# Reshaping a minibinder against a DUF4365 protein

The target is a DUF4365 domain-containing protein from Pseudomonadota.

Target sequence: MITREHTQEALSLAYVHALAGRAGLNLGPRTTFDYGIDGSFWPVKVRDGEIAETGYPVRFQLKASINWRHEGGEVVYDLNARTHRKLTDREPGEVMAILILLCLPRDDAHWLASSETEMFLRHCCYWYRVPGLPTTNPSTQRIRIPRSNLLTVDALRGIMEVAREEARAGL

Starting binder: SDKDTAKVLARELKRKFKRVSDQSLKFSLHYYISALDTFVRDYGKYSPEQEASDFKKLKAEVEKLIERVDAYLRSQ

In silico complex, binder last:
Amino acid sequence: MITREHTQEALSLAYVHALAGRAGLNLGPRTTFDYGIDGSFWPVKVRDGEIAETGYPVRFQLKASINWRHEGGEVVYDLNARTHRKLTDREPGEVMAILILLCLPRDDAHWLASSETEMFLRHCCYWYRVPGLPTTNPSTQRIRIPRSNLLTVDALRGIMEVAREEARAGL
Amino acid sequence: SDKDTAKVLARELKRKFKRVSDQSLKFSLHYYISALDTFVRDYGKYSPEQEASDFKKLKAEVEKLIERVDAYLRSQ
């Protein structure tokens, strides 16, 4: 039987897979080194019936949590310090890296509902390009994500375009 | 100051955001408005050298976006 944390992780993966598929992106390999998900979105093209990854990827750290809150126009979340460093301690010219946070209700009965007509995965993911220098905190770094950074299919497509434009300009 | 320049650029992008219906450009505007507002919010929290370097890059991307948006608006 898997833990609540593993279930939360699985739900965040499902969210990201659904969006990547709908946006026509491949998901790159994941790692387990820091007990989080370290993945990537890849633009693709189809040639002779074969899918090939192309262009500029966007890397992400995927987190799911019940420990978040709204404050005004922001989502407040205490990000693991190691993950914060992975997202901020980057060299010029490296591909874009973002946080994706699945904000779950505290009551696990409300995480997932399904029927013949629809499936609800509550509540949503937010995306964030974490600013500033790597944290020196030992455990967590509080971050404030704009609520307008809702991760939709269109937002994901926009993120890929921004990453492409920045990579081409970073010369 | 770079903080003042960031505030001016954010205001300009917000005005352009209202005039743009193209979804890709609207997202890019949203993205850089958020980046500028974050830069303003956090100004003074990091070394002057890091802040100046970060803003130089951010400003260059914002200026390119303004050119793209202005071209779009002329084509309407």

Every effect described here rests on how a structure prediction model rated the interface, so structures and outcomes alike are computed, not measured.

## The second helix and the loop beyond it

The first mutant changed the binder's tyrosine 31 to leucine, tyrosine 32 to histidine and glutamate 61 to valine. It ranked far lower than the start. On the binder's second helix, Tyr31 had rested against the target's Met96, Trp127 and Val162 and hydrogen-bonded to Arg129, while Tyr32 had hydrogen-bonded to the target's Glu166. Glu61, on the third helix, had only grazed the target. The mutant could not be placed reliably. Losing the tyrosines' rings and hydroxyls is a plausible cause, though no swap was tested alone.

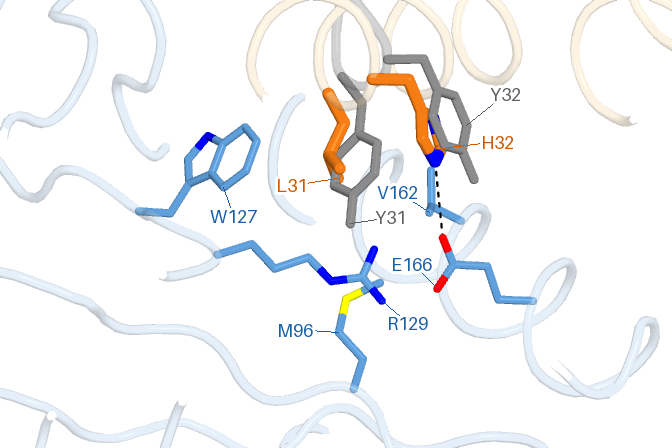
Tyrosine 31 to leucine and tyrosine 32 to histidine, with old side chains in gray, new ones in orange and the target's Met96, Trp127, Arg129, Val162 and Glu166 in blue. Only one of the repeated predictions is pictured each time, with dashes for its possible hydrogen bonds; the text goes by what most predictions agree on, which may be fewer bonds.

Swapping tyrosine 46 to methionine, in the loop after the second helix, gave a poorer predicted binder. Tyr46 had lain against Gly132 and Leu133 in a target loop, and with methionine no dependable binding arrangement emerged. In this design, a flexible chain may have covered that loop less well than a flat ring.

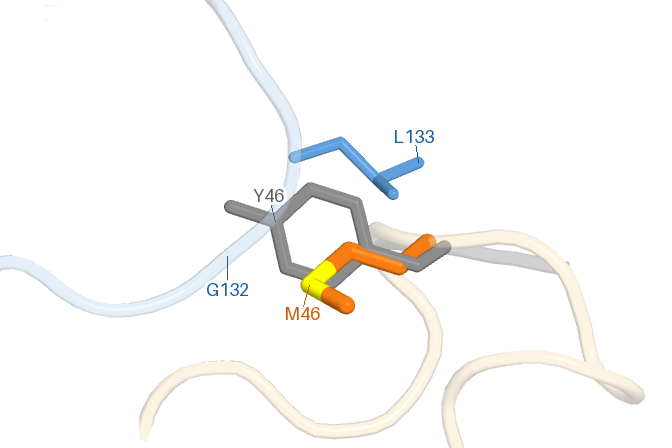
Tyrosine 46 to methionine, overlaid on the earlier pose beside the target's Gly132 and Leu133.

Next came tyrosine 32 to lysine, arginine 41 to methionine and glutamine 50 to glutamate. Together they were expected to reduce affinity sharply. Tyr32 had bonded to the target's Glu166, Arg41 had formed a salt bridge with its Glu74 and a hydrogen bond with its Tyr128, and Gln50, on the third helix, had touched its Leu133. The new pose was too uncertain to show which change mattered. The start remained the best design so far.

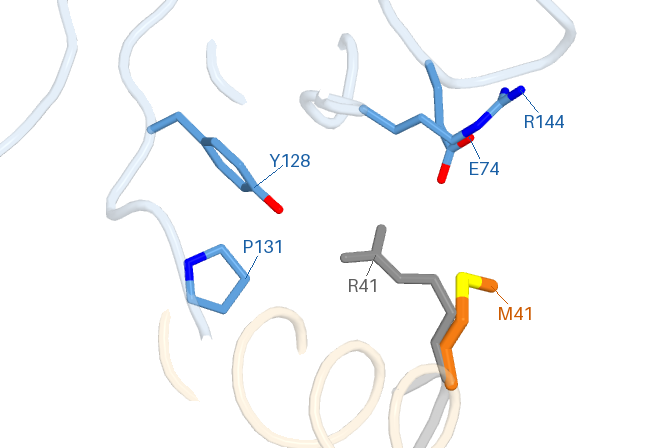
Arginine 41 to methionine, overlaid on the earlier pose near the target's Glu74, Tyr128, Pro131 and Arg144.

## The surface around the target's Trp127

With histidine 30 to serine, on the second helix, the modelled interaction got much stronger. His30 had touched the target's Ser148 and hydrogen-bonded to Asn149. Ser30 kept a bond to Asn149 and now sat against the target's Trp127. The whole binder shifted, bringing its Phe17, Gln23 and Phe27 into contact with the target's Ser148, Asp154 and Met96, respectively. The smaller side chain probably let the helix settle into a better position while still supplying a polar partner. This mutant became the best design so far.

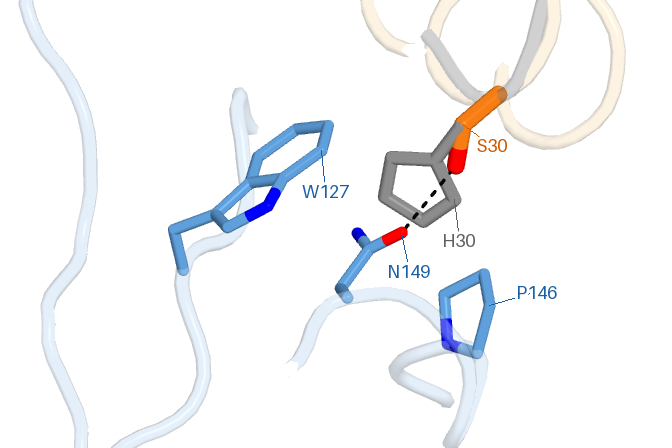
Histidine 30 to serine near the target's Trp127, Pro146 and Asn149, with the old binder overlaid on the new pose.

On that background, a mutant combining glutamine 23 to valine, phenylalanine 27 to glutamate and arginine 68 to lysine ranked far lower. Phe27, on the second helix, had occupied a largely hydrophobic target patch formed by Met96, Trp127, Arg129, Ile159 and Val162. Gln23 had touched the target's Asp154, and Arg68, on the third helix, had paired with its Glu165. No trustworthy pose was found. Burying a charge among greasy side chains is costly, which makes Glu27 the natural suspect, though an unproven one.

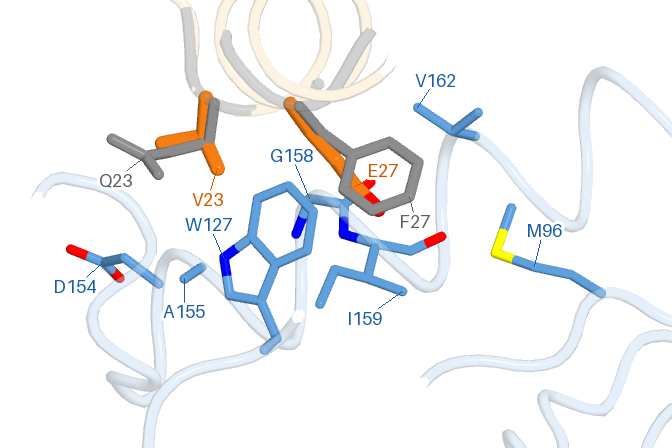
Phenylalanine 27 to glutamate and glutamine 23 to valine, overlaid on the earlier pose near the target's Trp127, Asp154, Ile159 and Val162.

Another mutant carried serine 24 to aspartate, phenylalanine 27 to methionine and arginine 68 to leucine. It was expected to be a much weaker binder. Ser24 had sat against the target's Gly158 and Glu161, so aspartate may have met charge repulsion there. Leucine could not replace the salt bridge to the target's Glu165, and methionine offered the hydrophobic patch a more flexible partner. With the mutant's placement unresolved, any of these could have contributed.

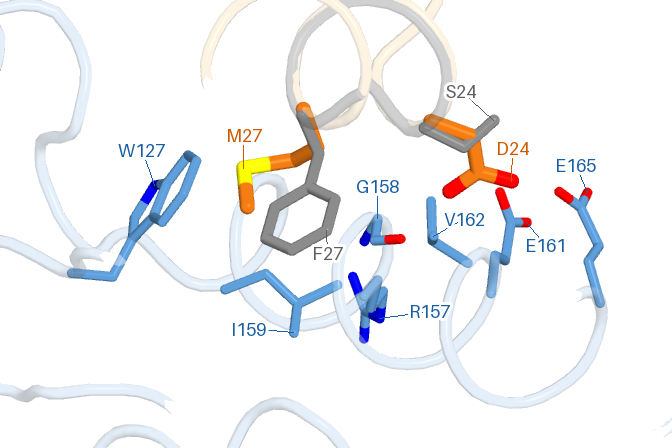
Phenylalanine 27 to methionine and serine 24 to aspartate, overlaid on the earlier pose near the target's Trp127, Gly158, Glu161 and Val162.

Changing phenylalanine 27 to valine, aspartate 54 to tyrosine and arginine 68 to lysine produced a better predicted binder. Val27 kept contact with the target's Trp127, Ile159 and Val162, gave up Met96 and Arg129, and added Gly158. On the third helix, Asp54 had touched the target's Leu133, whereas Tyr54 covered both Gly132 and Leu133 and hydrogen-bonded to the Gly132 backbone. Lys68 preserved the salt bridge to the target's Glu165.

Elsewhere, the binder's Tyr46 gained a hydrogen bond to the backbone of Leu133, while Thr38 eased away from the target's Pro131. The benefit could have come from a compact fit on the hydrophobic patch or a fuller grip on the loop, but the swaps were not separated. All three were carried forward in the new best design so far.

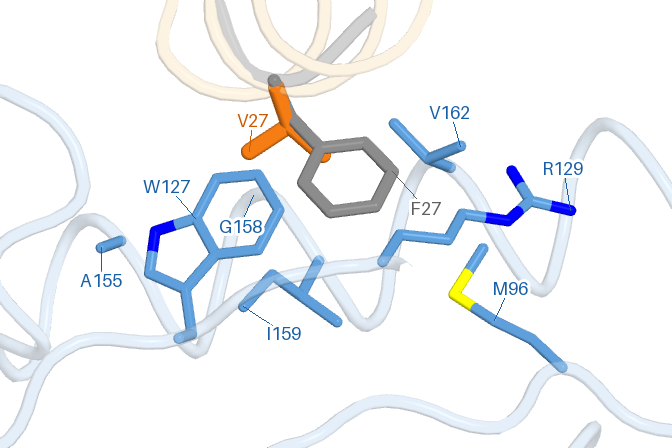
Phenylalanine 27 to valine among the target's Met96, Trp127, Arg129, Gly158, Ile159 and Val162.

## Along the target's acidic helix

The combination of glutamine 23 to methionine, serine 24 to alanine and tyrosine 46 to valine ranked about the same as the best design so far. Met23 kept glutamine's contact with the target's Asp154 and added Ala155, while Ala24 touched the target's Glu161 but no longer Gly158. Val46 still leaned on the target's Leu133, without tyrosine's hydrogen bonds to the backbone of Leu133 and Pro134. Tyr46 thus looked more replaceable than before, perhaps because Tyr54 now held the same loop, or because the accompanying swaps compensated. None of these swaps was kept.

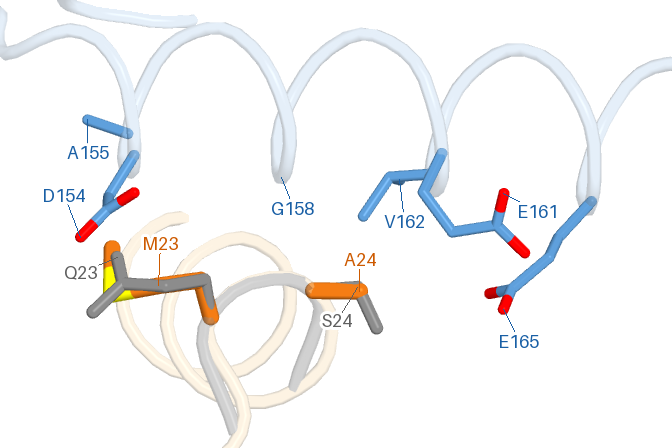
Serine 24 to alanine and glutamine 23 to methionine beside the target's Asp154, Ala155, Gly158 and Glu161.

Serine 24 to threonine, tried alone, left predicted affinity essentially unchanged. Threonine, which adds a methyl group, stayed against the target's Glu161 and traded Gly158 for Val162. The exchange appeared to be an even one, and serine stayed.

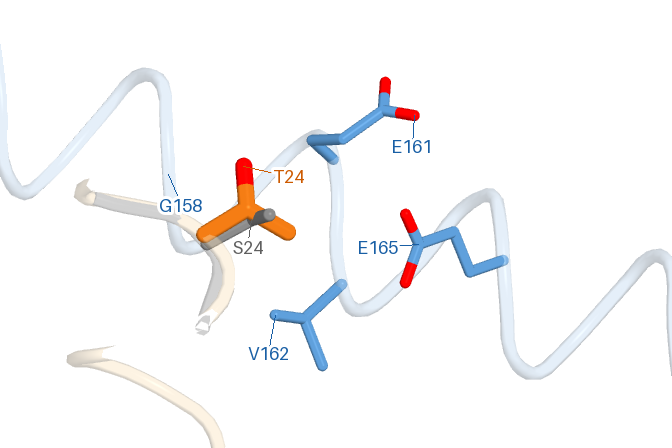
Serine 24 to threonine near the target's Gly158, Glu161, Val162 and Glu165.

With serine 24 to valine, the modelled interaction again held steady. Val24 retained only the contact with the target's Glu161, while the binder's Gln23 reached the target's Ala155 and Thr38 returned to its Pro131. Position 24 apparently had no need of a hydroxyl and accepted several small, uncharged side chains. The best design so far was unchanged.

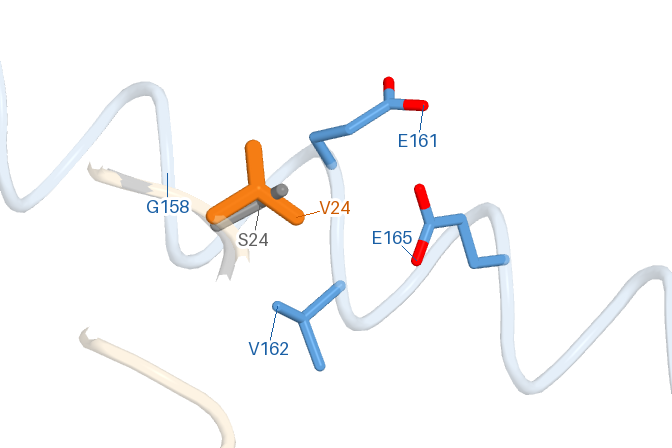
Serine 24 to valine near the target's Gly158, Glu161, Val162 and Glu165.

## The target's strands and Pro131

Farther along the second helix, serine 34 to aspartate was expected to reduce affinity greatly. Ser34 had rested on the target's Tyr128, and Asp34 kept that contact and added a hydrogen bond to it. The binder's Thr38 regained the target's Pro131, and Asp37 was no longer close to the like charge of the target's Glu74, but Ser30 lost its contact with Trp127. These mostly benign changes do not explain so large a drop. One possibility is that stripping water from the carboxylate cost more than the new bond repaid.

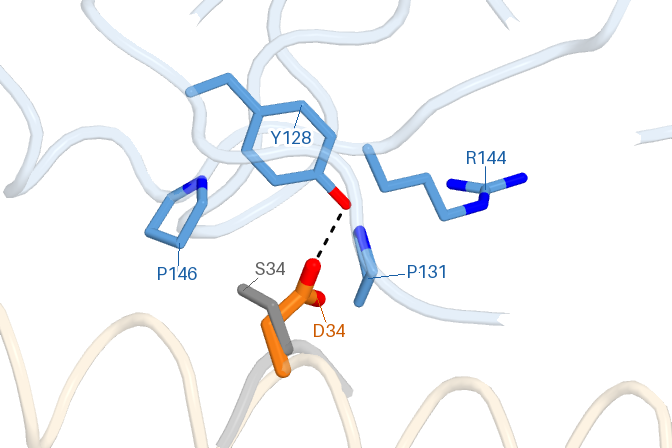
Serine 34 to aspartate among the target's Tyr128, Pro131, Arg144 and Pro146.

A mutant with threonine 5 to isoleucine, threonine 38 to valine and serine 53 to arginine was a comparable predicted binder and was not kept. Positions 5 and 53, on the first and third helices, had no lasting contact with the target before or after. Thr38 had only brushed the target's Tyr128 and Pro131. Val38 sat more fully on the proline, a reasonable nonpolar pairing that brought no evident gain in this combination.

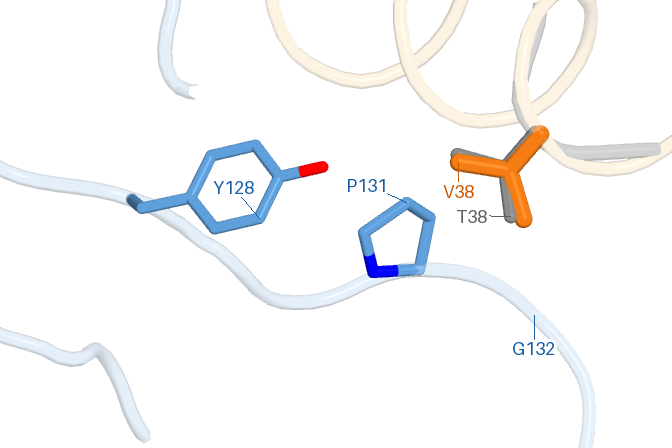
Threonine 38 to valine beside the target's Tyr128, Pro131 and Gly132.

Arginine 41 to methionine, this time alone, made no real difference to the ranking. Arg41 no longer had its original salt bridge and instead lay against the target's Arg144, positive charge beside positive charge. Met41 hardly reached Arg144, so it may have shed repulsion and useful contact in equal measure. The binder's Thr38 again met the target's Pro131, and Asp37 was no longer near its Glu74. Arginine was retained.

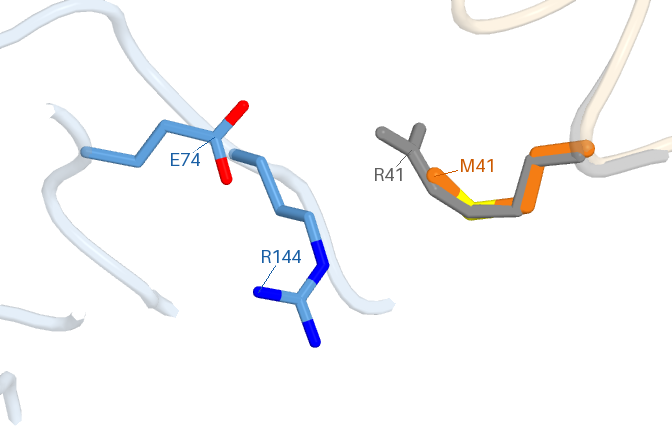
Arginine 41 to methionine near the target's Glu74 and Arg144.

## The target's Ser148 loop and its surroundings

On the first helix, phenylalanine 17 to tyrosine left the modelled interaction about as strong as before. Phe17 had leaned on the target's Ser148, which Tyr17 only skimmed, suggesting that this contact carried little weight. Phenylalanine stayed.

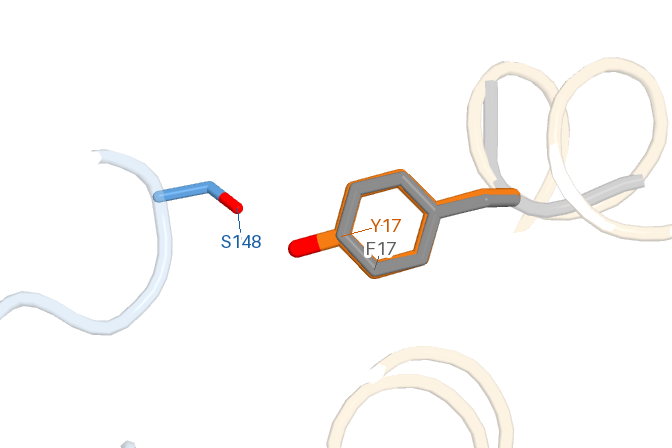
Phenylalanine 17 to tyrosine beside the target's Ser148.

Serine 24 to valine, serine 30 to tryptophan and alanine 35 to leucine, all on the second helix, together gave a poorer predicted binder. Trp30 lost serine's contact with the target's Trp127 and its bond to Asn149, and merely grazed Pro146. Val24 left the target's Gly158 and lay against Glu161, Val162 and Glu165, while Leu35 rested on its Pro131, which alanine had scarcely reached.

The binder also shifted. Its Ser28 gained a hydrogen bond to the target's Glu166 and its Ser34 met Pro131, but Phe17, Gln23 and Val27 parted from the target's Ser148, Asp154 and Gly158, respectively. Since Val24 alone had been neutral, the bulk of Trp30 is a likely cause, consistent with serine outranking histidine there, though Leu35 may share the blame.

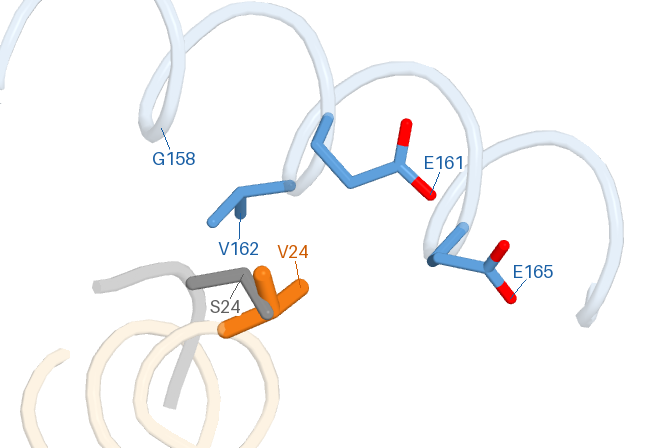
Serine 24 to valine beside the target's Gly158, Glu161, Val162 and Glu165.

## The whole interface

The best design overall combined histidine 30 to serine, phenylalanine 27 to valine, aspartate 54 to tyrosine and arginine 68 to lysine. It ranked far higher than the start, and its interface was predicted with confidence.

Final binder: SDKDTAKVLARELKRKFKRVSDQSLKVSLSYYISALDTFVRDYGKYSPEQEASYFKKLKAEVEKLIEKVDAYLRSQ

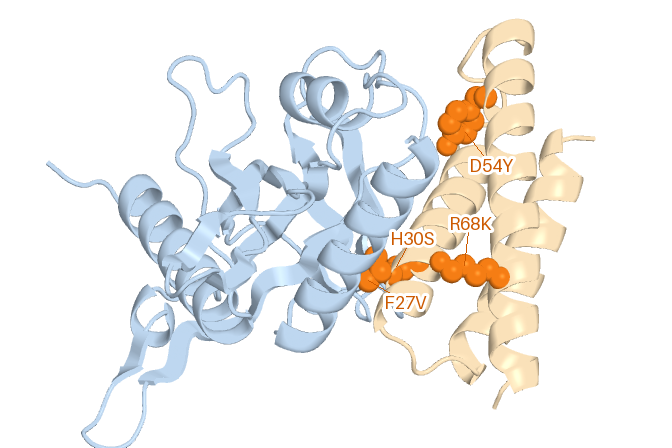
The final complex, with the target in pale blue, the binder in pale orange and the side chains that differ from the start as orange spheres.

Against this target, the predictions favor a binder whose second helix carries compact side chains across Trp127 and Tyr128. The clearest preference is for a small hydrogen-bonding residue at binder position 30, within reach of the target's Asn149. Position 34 favors neutral serine over aspartate. Evidence from combined swaps also supports a hydrophobic residue such as valine at 27, facing the target's Trp127, Ile159 and Val162, and keeping the tyrosines at 31 and 32.

Around that core, the favored design has tyrosines at 46 and 54 on the target's loop around Leu133, and a positive charge at 68 opposite its Glu165, although valine at 46 was tolerated in a mutant containing Tyr54. Binder positions 17, 23, 38 and 41 appear more forgiving, as does 24 when small and uncharged. The predictions argue against bulk at 30 and aspartate at 34 and, less certainly, against negative charge at 24 or 27.